Client: My target is the acyl carrier protein of Nocardioides glacieisoli: MRPSLTTAGAVPGARLDSALGRDQKSPARKGTSPMDEFLQFVAEIFEVDVSAISPDTRYGEIPEWDSLMHLRLIGEIEERYEVELPLDDASDIQTLRDFYALTQA

My starting nanobody is: QVQLQESGGGLVQAGGSLRLSCAASGTRVRDVVMGWYRQAPGKERELVAGILRSGNTVYADSVKSRFTISRDNAKNTVYLQMNSLKPEDTAVYYCAAIEAGRPGGDYWGQGTQVTVSS

In silico complex, binder last:
């Protein structure tokens, strides 16, 4: 049986299927900052409500951001922002703000 | 449908080397993020090494300088060269493929056992 990254842990919190709704694929909010758009994108990858994360959220701070998700997050950011993240020193990345900053190179 | 098949595991003495292979079908290894994970008894599965679509690599600190991930796009295969093996490297090693931009785009192999004896 293959393990999957699809299910949130036992921690109570916003789940994607309850918080965001699947029929809301159009993020038509005006005035949303690029950081807010980044966080919404990350929240969709983690399958959490965006209120569960912030620019200061750290690797391992929430159960959804573990080592299984870490590589997926890198790949999804590279695809979305069309960049190559310079991750030879992944220990230098501590927060979502750090990841966002790398997309701006 | 993406399928991954690992091979190359086995029993090796400490200080030895093994090369794991992960043959992929249903996707091209150059189009996805590929990774090696491992799970020792009683422990959570952890990232060992990854290779991004760009070809850039990521390693866990515990395996840096000893392990090398590589990709052969023509054979659609990813490798993990493991040198200077230690008993703490004993685990089931899993290959993973991650199709970015796709919900539920994570795929796993069946795992291959690596056992390092002292």
């Amino acid at each position: 049986m293959r393990p999957s990254l699809t299910t949130a842990g036992a921690v109570p919190g916003a789940r994607l299927d309850s918080a965001l709704g699947r029929d809301q694929k159009s993020p038509a909010r005006k005035g949303t900052s690029p950081m807010d758009e980044f966080l919404q994108f990350v929240a969709e990858i983690f399958e959490v409500d965006v209120s569960a994360i912030s620019p200061d959220t750290r690797y391992g701070e929430i159960p959804e951001w573990d080592s299984l998700m870490h590589l997926r997050l890198i790949g999804e950011i590279e695809e979305r922002y069309e960049v190559e993240l310079p991750l030879d020193d992944a220990s230098d990345i501590q927060t979502l703000r750090d990841f966002y900053a790398l997309t701006q190179a | 449908q993406v399928q991954l098949q690992e091979s190359g595991g086995g029993l090796v003495q400490a200080g030895g080397s093994l090369r794991l292979s992960c043959a992929a079908s249903g996707t091209r290894v150059r189009d996805v993020v590929m990774g090696w994970y491992r799970q020792a008894p009683g422990k959570e599965r952890e990232l060992v090494a990854g290779i991004l679509r760009s070809g850039n690599t990521v390693y866990a600190d515990s395996v840096k300088s000893r392990f090398t991930i590589s990709r052969d796009n023509a054979k659609n295969t990813v490798y993990l060269q493991m040198n200077s093996l230690k008993p703490e490297d004993t685990a089931v090693y899993y290959c993973a493929a991650i199709e970015a931009g796709r919900p539920g785009g994570d795929y796993w192999g069946q795992g291959t056992q690596v056992t390092v004896s002292s």

How does it sit?

Consultant: Numbering each chain sequentially, binder V33, Y37, I98 and W108 gather around target L68 and L71. CDR2 lies against target I74, E78, E79 and the following loop, while CDR3 hydrogen-bonds to target R72 and E76. All structures and binding outcomes here are predictions, with no measurements behind them.

Client: Is G35F+G50T an upgrade over the starting design?

Consultant: No, it's a large predicted downgrade. These CDR1 and CDR2 glycines graze target L71, and the variant has no reliable pose. There is probably too little room for side chains at one or both sites.

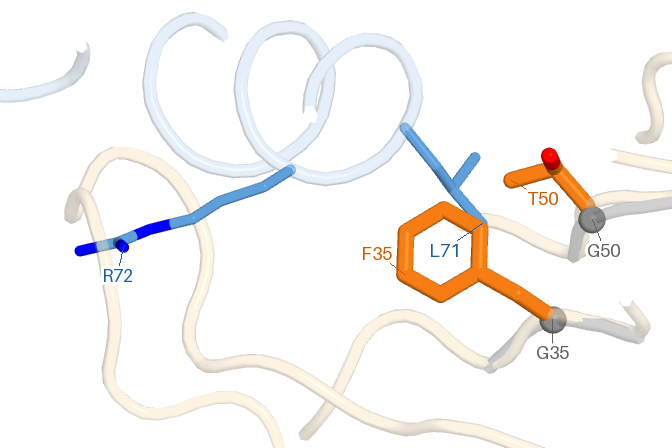
G35F+G50T overlaid on the earlier pose near target L71 and R72, with old side chains gray, new ones orange and target residues blue. Throughout, dashed lines are the polar contacts of just the one model drawn; some don't hold up in repeat predictions, and the text doesn't count them.

Client: Is V58I+G105A harmful or helpful to the complex?

Consultant: Helpful, by prediction, and it becomes the running best. In CDR2, the longer I58 rests against target L87, which valine only brushed. In CDR3, A105 and E99 gain backbone hydrogen bonds to target R72, perhaps because alanine stiffens the loop. Binder N56 also gains a bond to target E78, though A100 eases off target E76. Neither mutation can be credited alone.

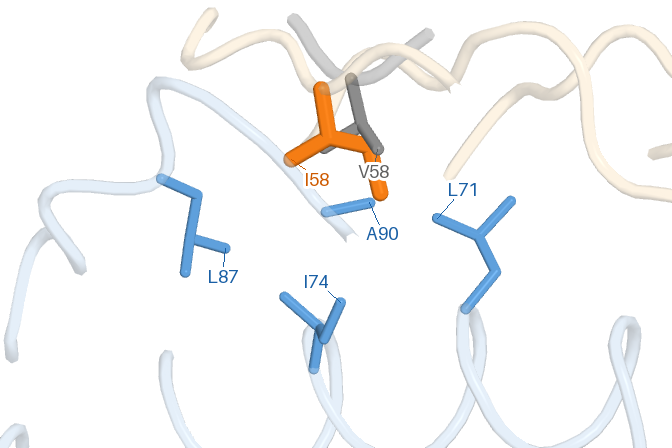
V58I beside target L87 and A90.

Client: Judge the S54K+N56R variant: does binding drop?

Consultant: No, predicted binding holds steady, and neither mutation is kept. Both original CDR2 residues hydrogen-bond to target E78. In a shifted pose, R56 forms a salt bridge to it, but K54 loses steady contact and binder L52 leaves target I74 and E78. The gains and losses seem to cancel.

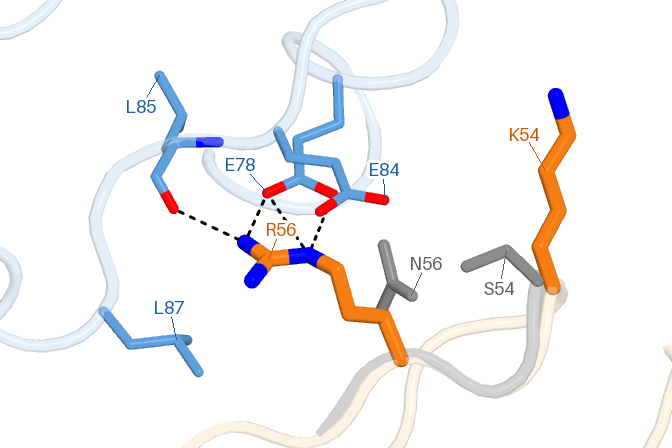
S54K+N56R near target E78, E84 and L85, with the old binder overlaid on the new pose.

Client: Is I58Y+I98Y an upgrade over the running best?

Consultant: No, it's a steep computed downgrade. Y58 trades target L87 for H70 and I74, Y98 in CDR3 loses target L68, and binder Y37 loses its hydrogen bond to target S67. The rings may be too bulky for these spots.

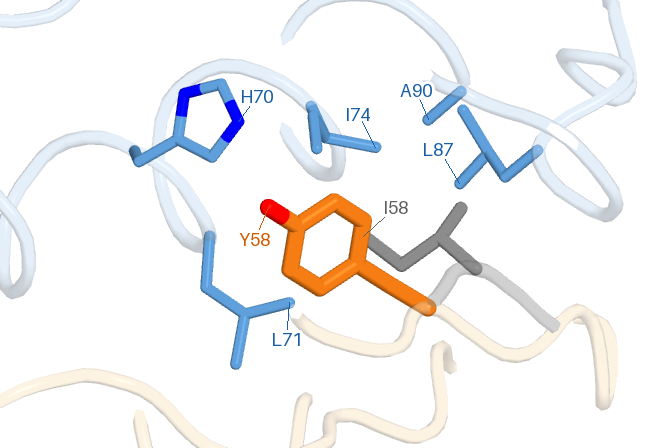
I58Y among target H70, I74 and L87.

Client: Does R28L+R53N harm or help?

Consultant: It helps the modelled complex, and both mutations carry forward. CDR1 position 28 has no steady contact either way, and N53 in CDR2 gives up a salt bridge to target E79. A like-charge approach between binder D61 and target D89 disappears, but the contacts don't clearly explain the gain.

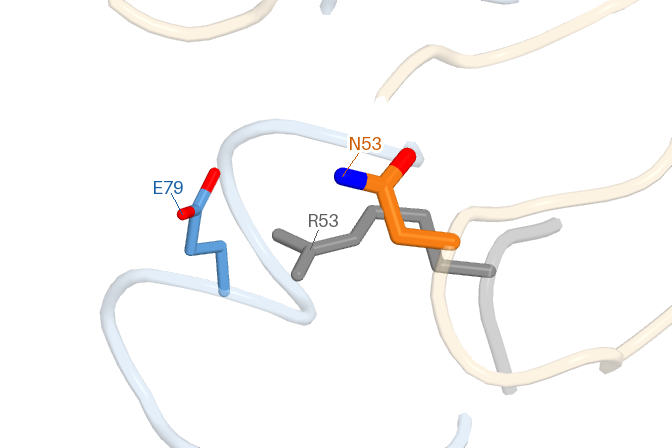
R53N near target E79.

Client: Does binding drop with L52A+I98L?

Consultant: Yes, predicted binding drops sharply. L52 in CDR2 covered target I74, and I98 spanned target L68, L71 and R72; now no dependable pose emerges. Shortening one side chain and moving the other's branch point may spoil the hydrophobic fit.

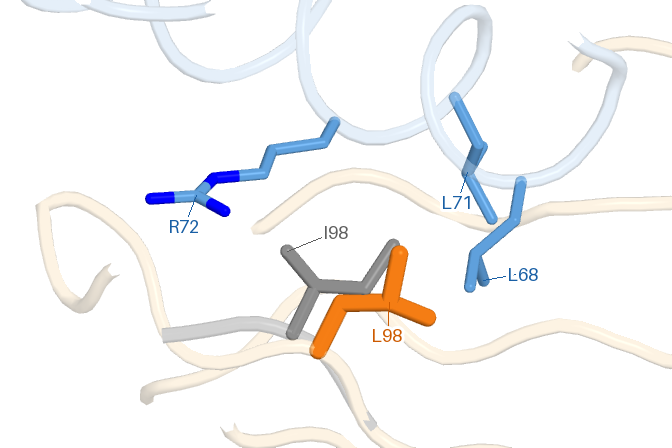
I98L beside target L68, L71 and R72.

Client: Would A100P+A105P be an upgrade?

Consultant: No, a major downgrade is expected. Position 100 still only skims the target, while P105 loses the backbone hydrogen bond to target R72. Proline restricts the backbone and lacks an amide hydrogen, which may not suit CDR3.

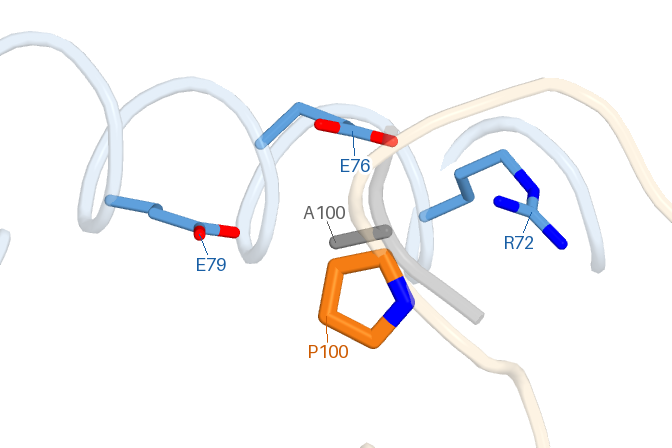
A100P near target R72, E76 and E79.

Client: Is V33F+D106I harmful or helpful?

Consultant: Harmful, the prediction says. In CDR1, F33 leaves target L71 for R72, G75 and E76, while I106 in CDR3 touches target L68 as aspartate did. Binder L47 and L52 gain contacts, but Y37, I98 and E99 each lose one, suggesting that the ring displaces its neighbours.

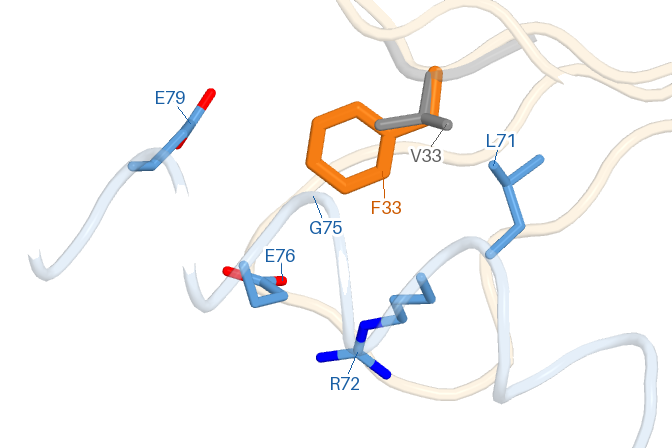
V33F beside target L71, R72, G75 and E76.

Client: Judge G50E+A100Y: does binding fall?

Consultant: Yes, computed binding falls a long way, with no credible pose. Both original residues made only glancing contact. Glutamate may force bulk and charge against the hydrophobic target L71, though the tyrosine could also be responsible.

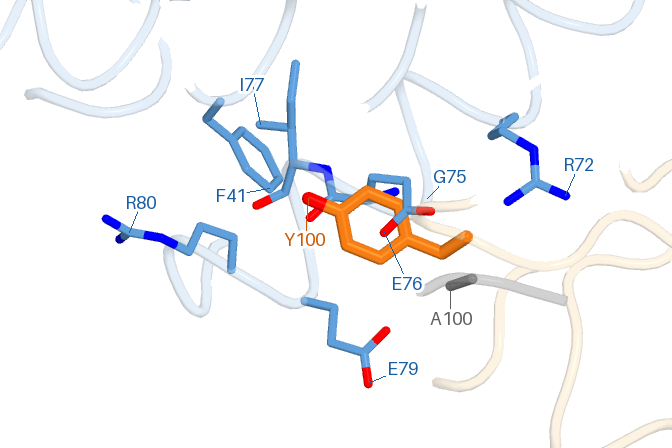
A100Y overlaid on the earlier pose near target R72, E76 and E79.

Client: Is N53R+A105G an upgrade?

Consultant: No, it's a predicted downgrade. These reversions restore the salt bridge from R53 to target E79 but remove the backbone bond from position 105 to target R72. The bridge apparently cannot make up for a looser CDR3.

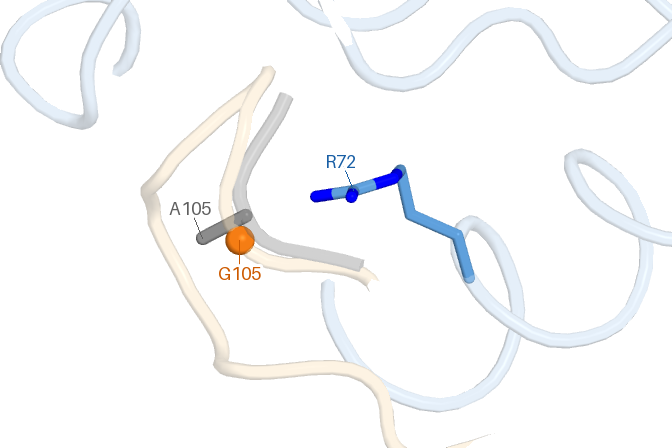
A105G near target R72, with the old binder overlaid on the new pose.

Client: Does A100H+G101K help or harm the complex?

Consultant: It harms the modelled complex badly. H100 reaches target G75, E76 and E79, hydrogen-bonding to the last, and K101 keeps the backbone bond to target E76. However, binder R102 and A105 lose their bonds to target R72, and Y37 leaves target L71, which probably costs more.

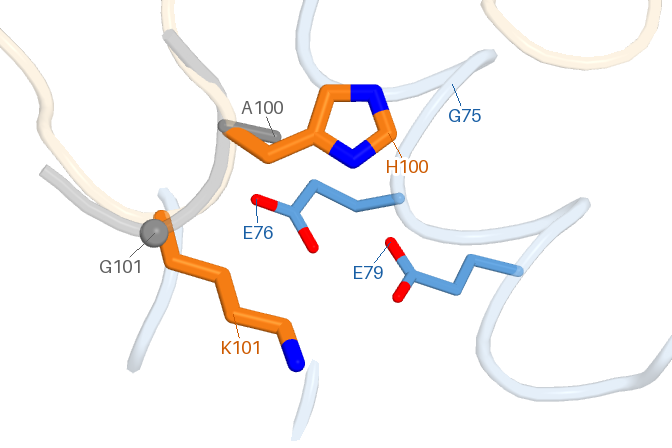
A100H+G101K near target G75, E76 and E79, with the old binder overlaid on the new pose.

Client: Does R30S+A100L make binding drop?

Consultant: No, predicted binding climbs, making this the running best. Position 30 in CDR1 has no steady contact before or after. L100 lies along target G75, E76 and E79, a stretch alanine hardly reached. Leucine plausibly covers the glutamates' nonpolar stems without disturbing CDR3, though its effect isn't isolated.

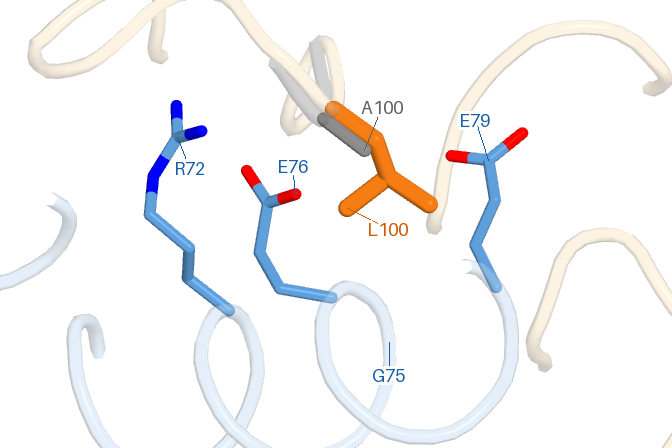
A100L beside target G75, E76 and E79.

Client: Is Y59E+L100D an upgrade over that?

Consultant: No, it's a severe computed downgrade, without a trustworthy pose. Y59 in CDR2 had no lasting contact, but aspartate replaces leucine's packing with a negative charge near target E76 and E79, so repulsion is a likely contributor.

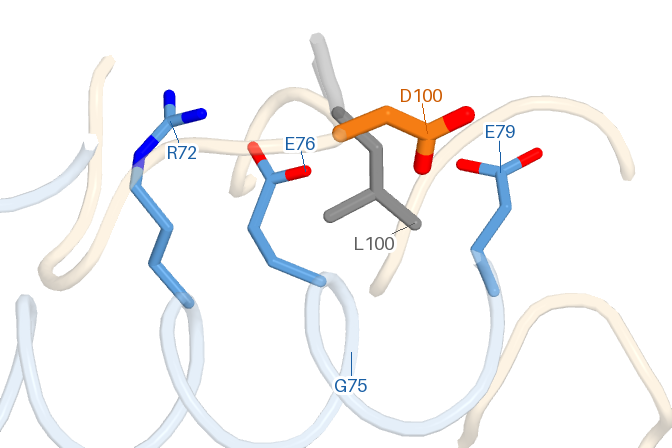
L100D overlaid on the earlier pose near target E76 and E79.

Client: Is L52I+I58T harmful or helpful?

Consultant: Neither; the prediction is roughly neutral, so the running best stands. I52 keeps target I74 but loses E78, and T58 keeps target L87 but loses A90. The retained hydrophobic contacts may be the more important ones.

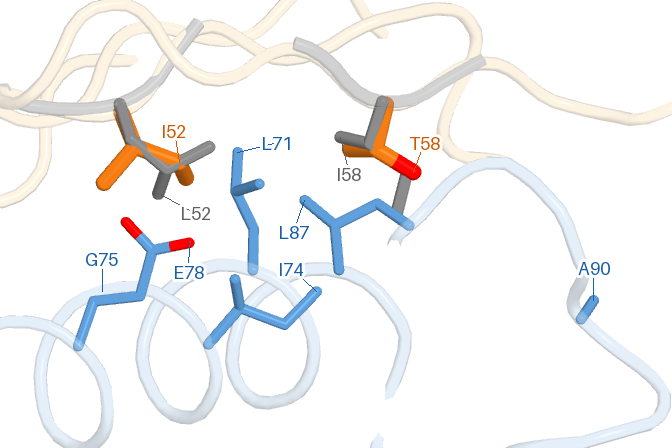
L52I+I58T among target I74, E78, L87 and A90.

Client: Judge M34Y+R102H: does binding drop?

Consultant: No, it's expected to hold steady, and the variant is set aside. Position 34 in CDR1 still just grazes target L71. H102 retains the bond to target R72, presumably because that uses the backbone. Binder Y37 leaves target L71 and binder D31 nears target E79, with no evident net cost.

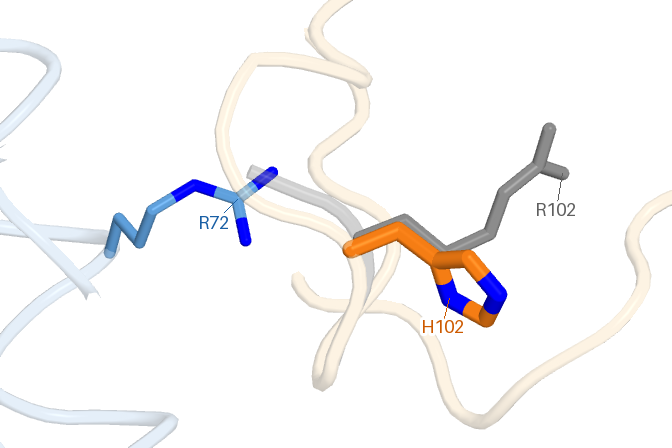
R102H beside target R72.

Client: Is L52Y+L100N an upgrade?

Consultant: No, it's a large predicted downgrade, and the pose becomes uncertain. Both leucines lay against the target helix spanning I74 to E79. Tyrosine may crowd it, while the polar asparagine may pack less well.

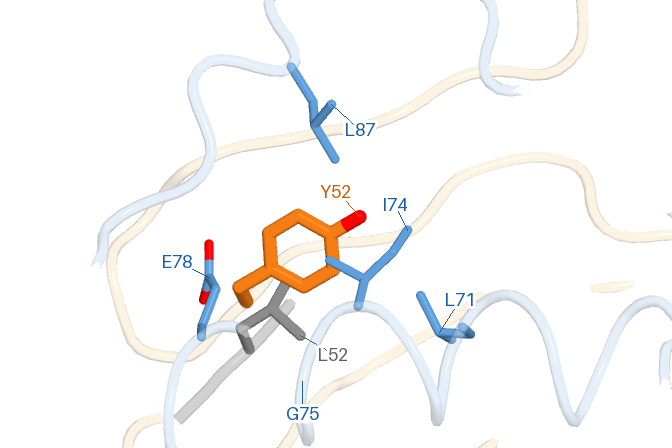
L52Y near target I74, G75 and E78.

Client: Would L100Y+D106Q harm or help?

Consultant: It's predicted to do considerable harm. Y100 exchanges target G75 and E79 for R72, while Q106 stays on target L68. Binder R102 loses its bond to target R72, and binder Y37 and N56 lose packing, so the ring may be unsettling the interface.

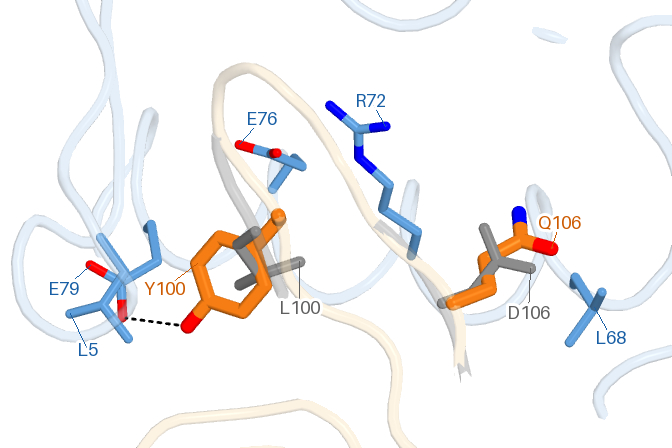
L100Y+D106Q near target L68, R72 and E76, with the old binder overlaid on the new pose.

Client: Does binding drop with N56D+D106R?

Consultant: Yes, modelled binding plunges. N56 hydrogen-bonded to target E78 and the L85 backbone; D56 loses both bonds and faces like charges at target E78 and E84. That probably outweighs the new salt bridge from R106 to target D66.

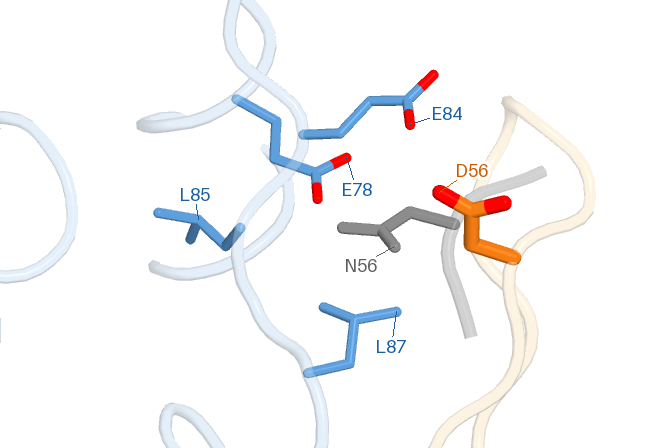
N56D among target E78, E84, L85 and L87.

Client: Is E99D+G101K an upgrade?

Consultant: No, it's a computed downgrade. D99 preserves the backbone bond to target R72, but K101 loses glycine's bond to target E76, and binder P103 leaves target E47. Lysine kept that bond alongside H100, so its effect seems to depend on the surrounding loop.

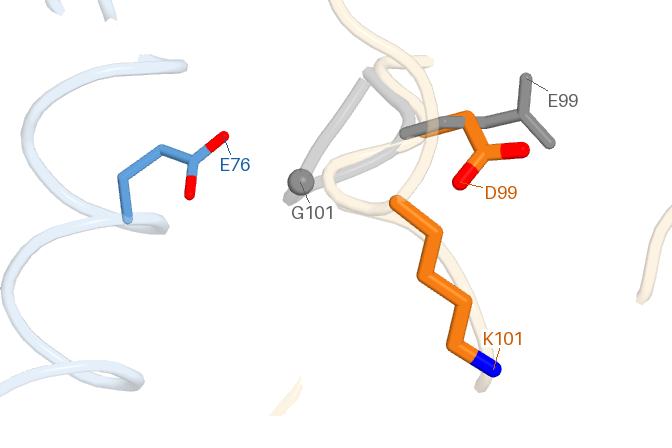
E99D+G101K near target E76.

Client: Which design comes out best overall?

Consultant: The one carrying R28L+R30S+R53N+V58I+A100L+G105A, predicted to bind far better than the start, with a confidently modelled interface: QVQLQESGGGLVQAGGSLRLSCAASGTLVSDVVMGWYRQAPGKERELVAGILNSGNTIYADSVKSRFTISRDNAKNTVYLQMNSLKPEDTAVYYCAAIELGRPGADYWGQGTQVTVSS

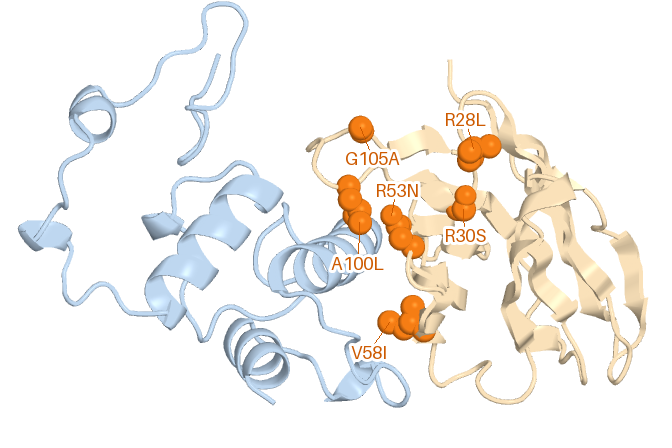
The final complex, with the target pale blue, the binder pale orange and side chains that differ from the start as orange spheres.

Client: So what does this target want from a binder?

Consultant: The predictions favor closely fitting, medium-sized aliphatic side chains: V33 and I98 at target L71, L52 at target I74, I58 at target L87, and L100 along target G75, E76 and E79. The framework aromatics Y37 and W108 cover target L68. They also favor neutral hydrogen-bonding residues, S54 and N56, at target E78, and a CDR3 whose backbone holds target R72 through E99, R102 and A105, and target E76 through G101.

Because the mutations come in pairs, individual blame is an inference. Still, the predictions favor keeping binder G35 and G50 small, and avoiding aromatic rings at 33, 52, 58, 98 and 100, new prolines in CDR3, and negative charge at 56 or 100. Although this surface is acidic, no variant that adds a salt bridge improves predicted binding, so fit and backbone hydrogen bonds appear to come first.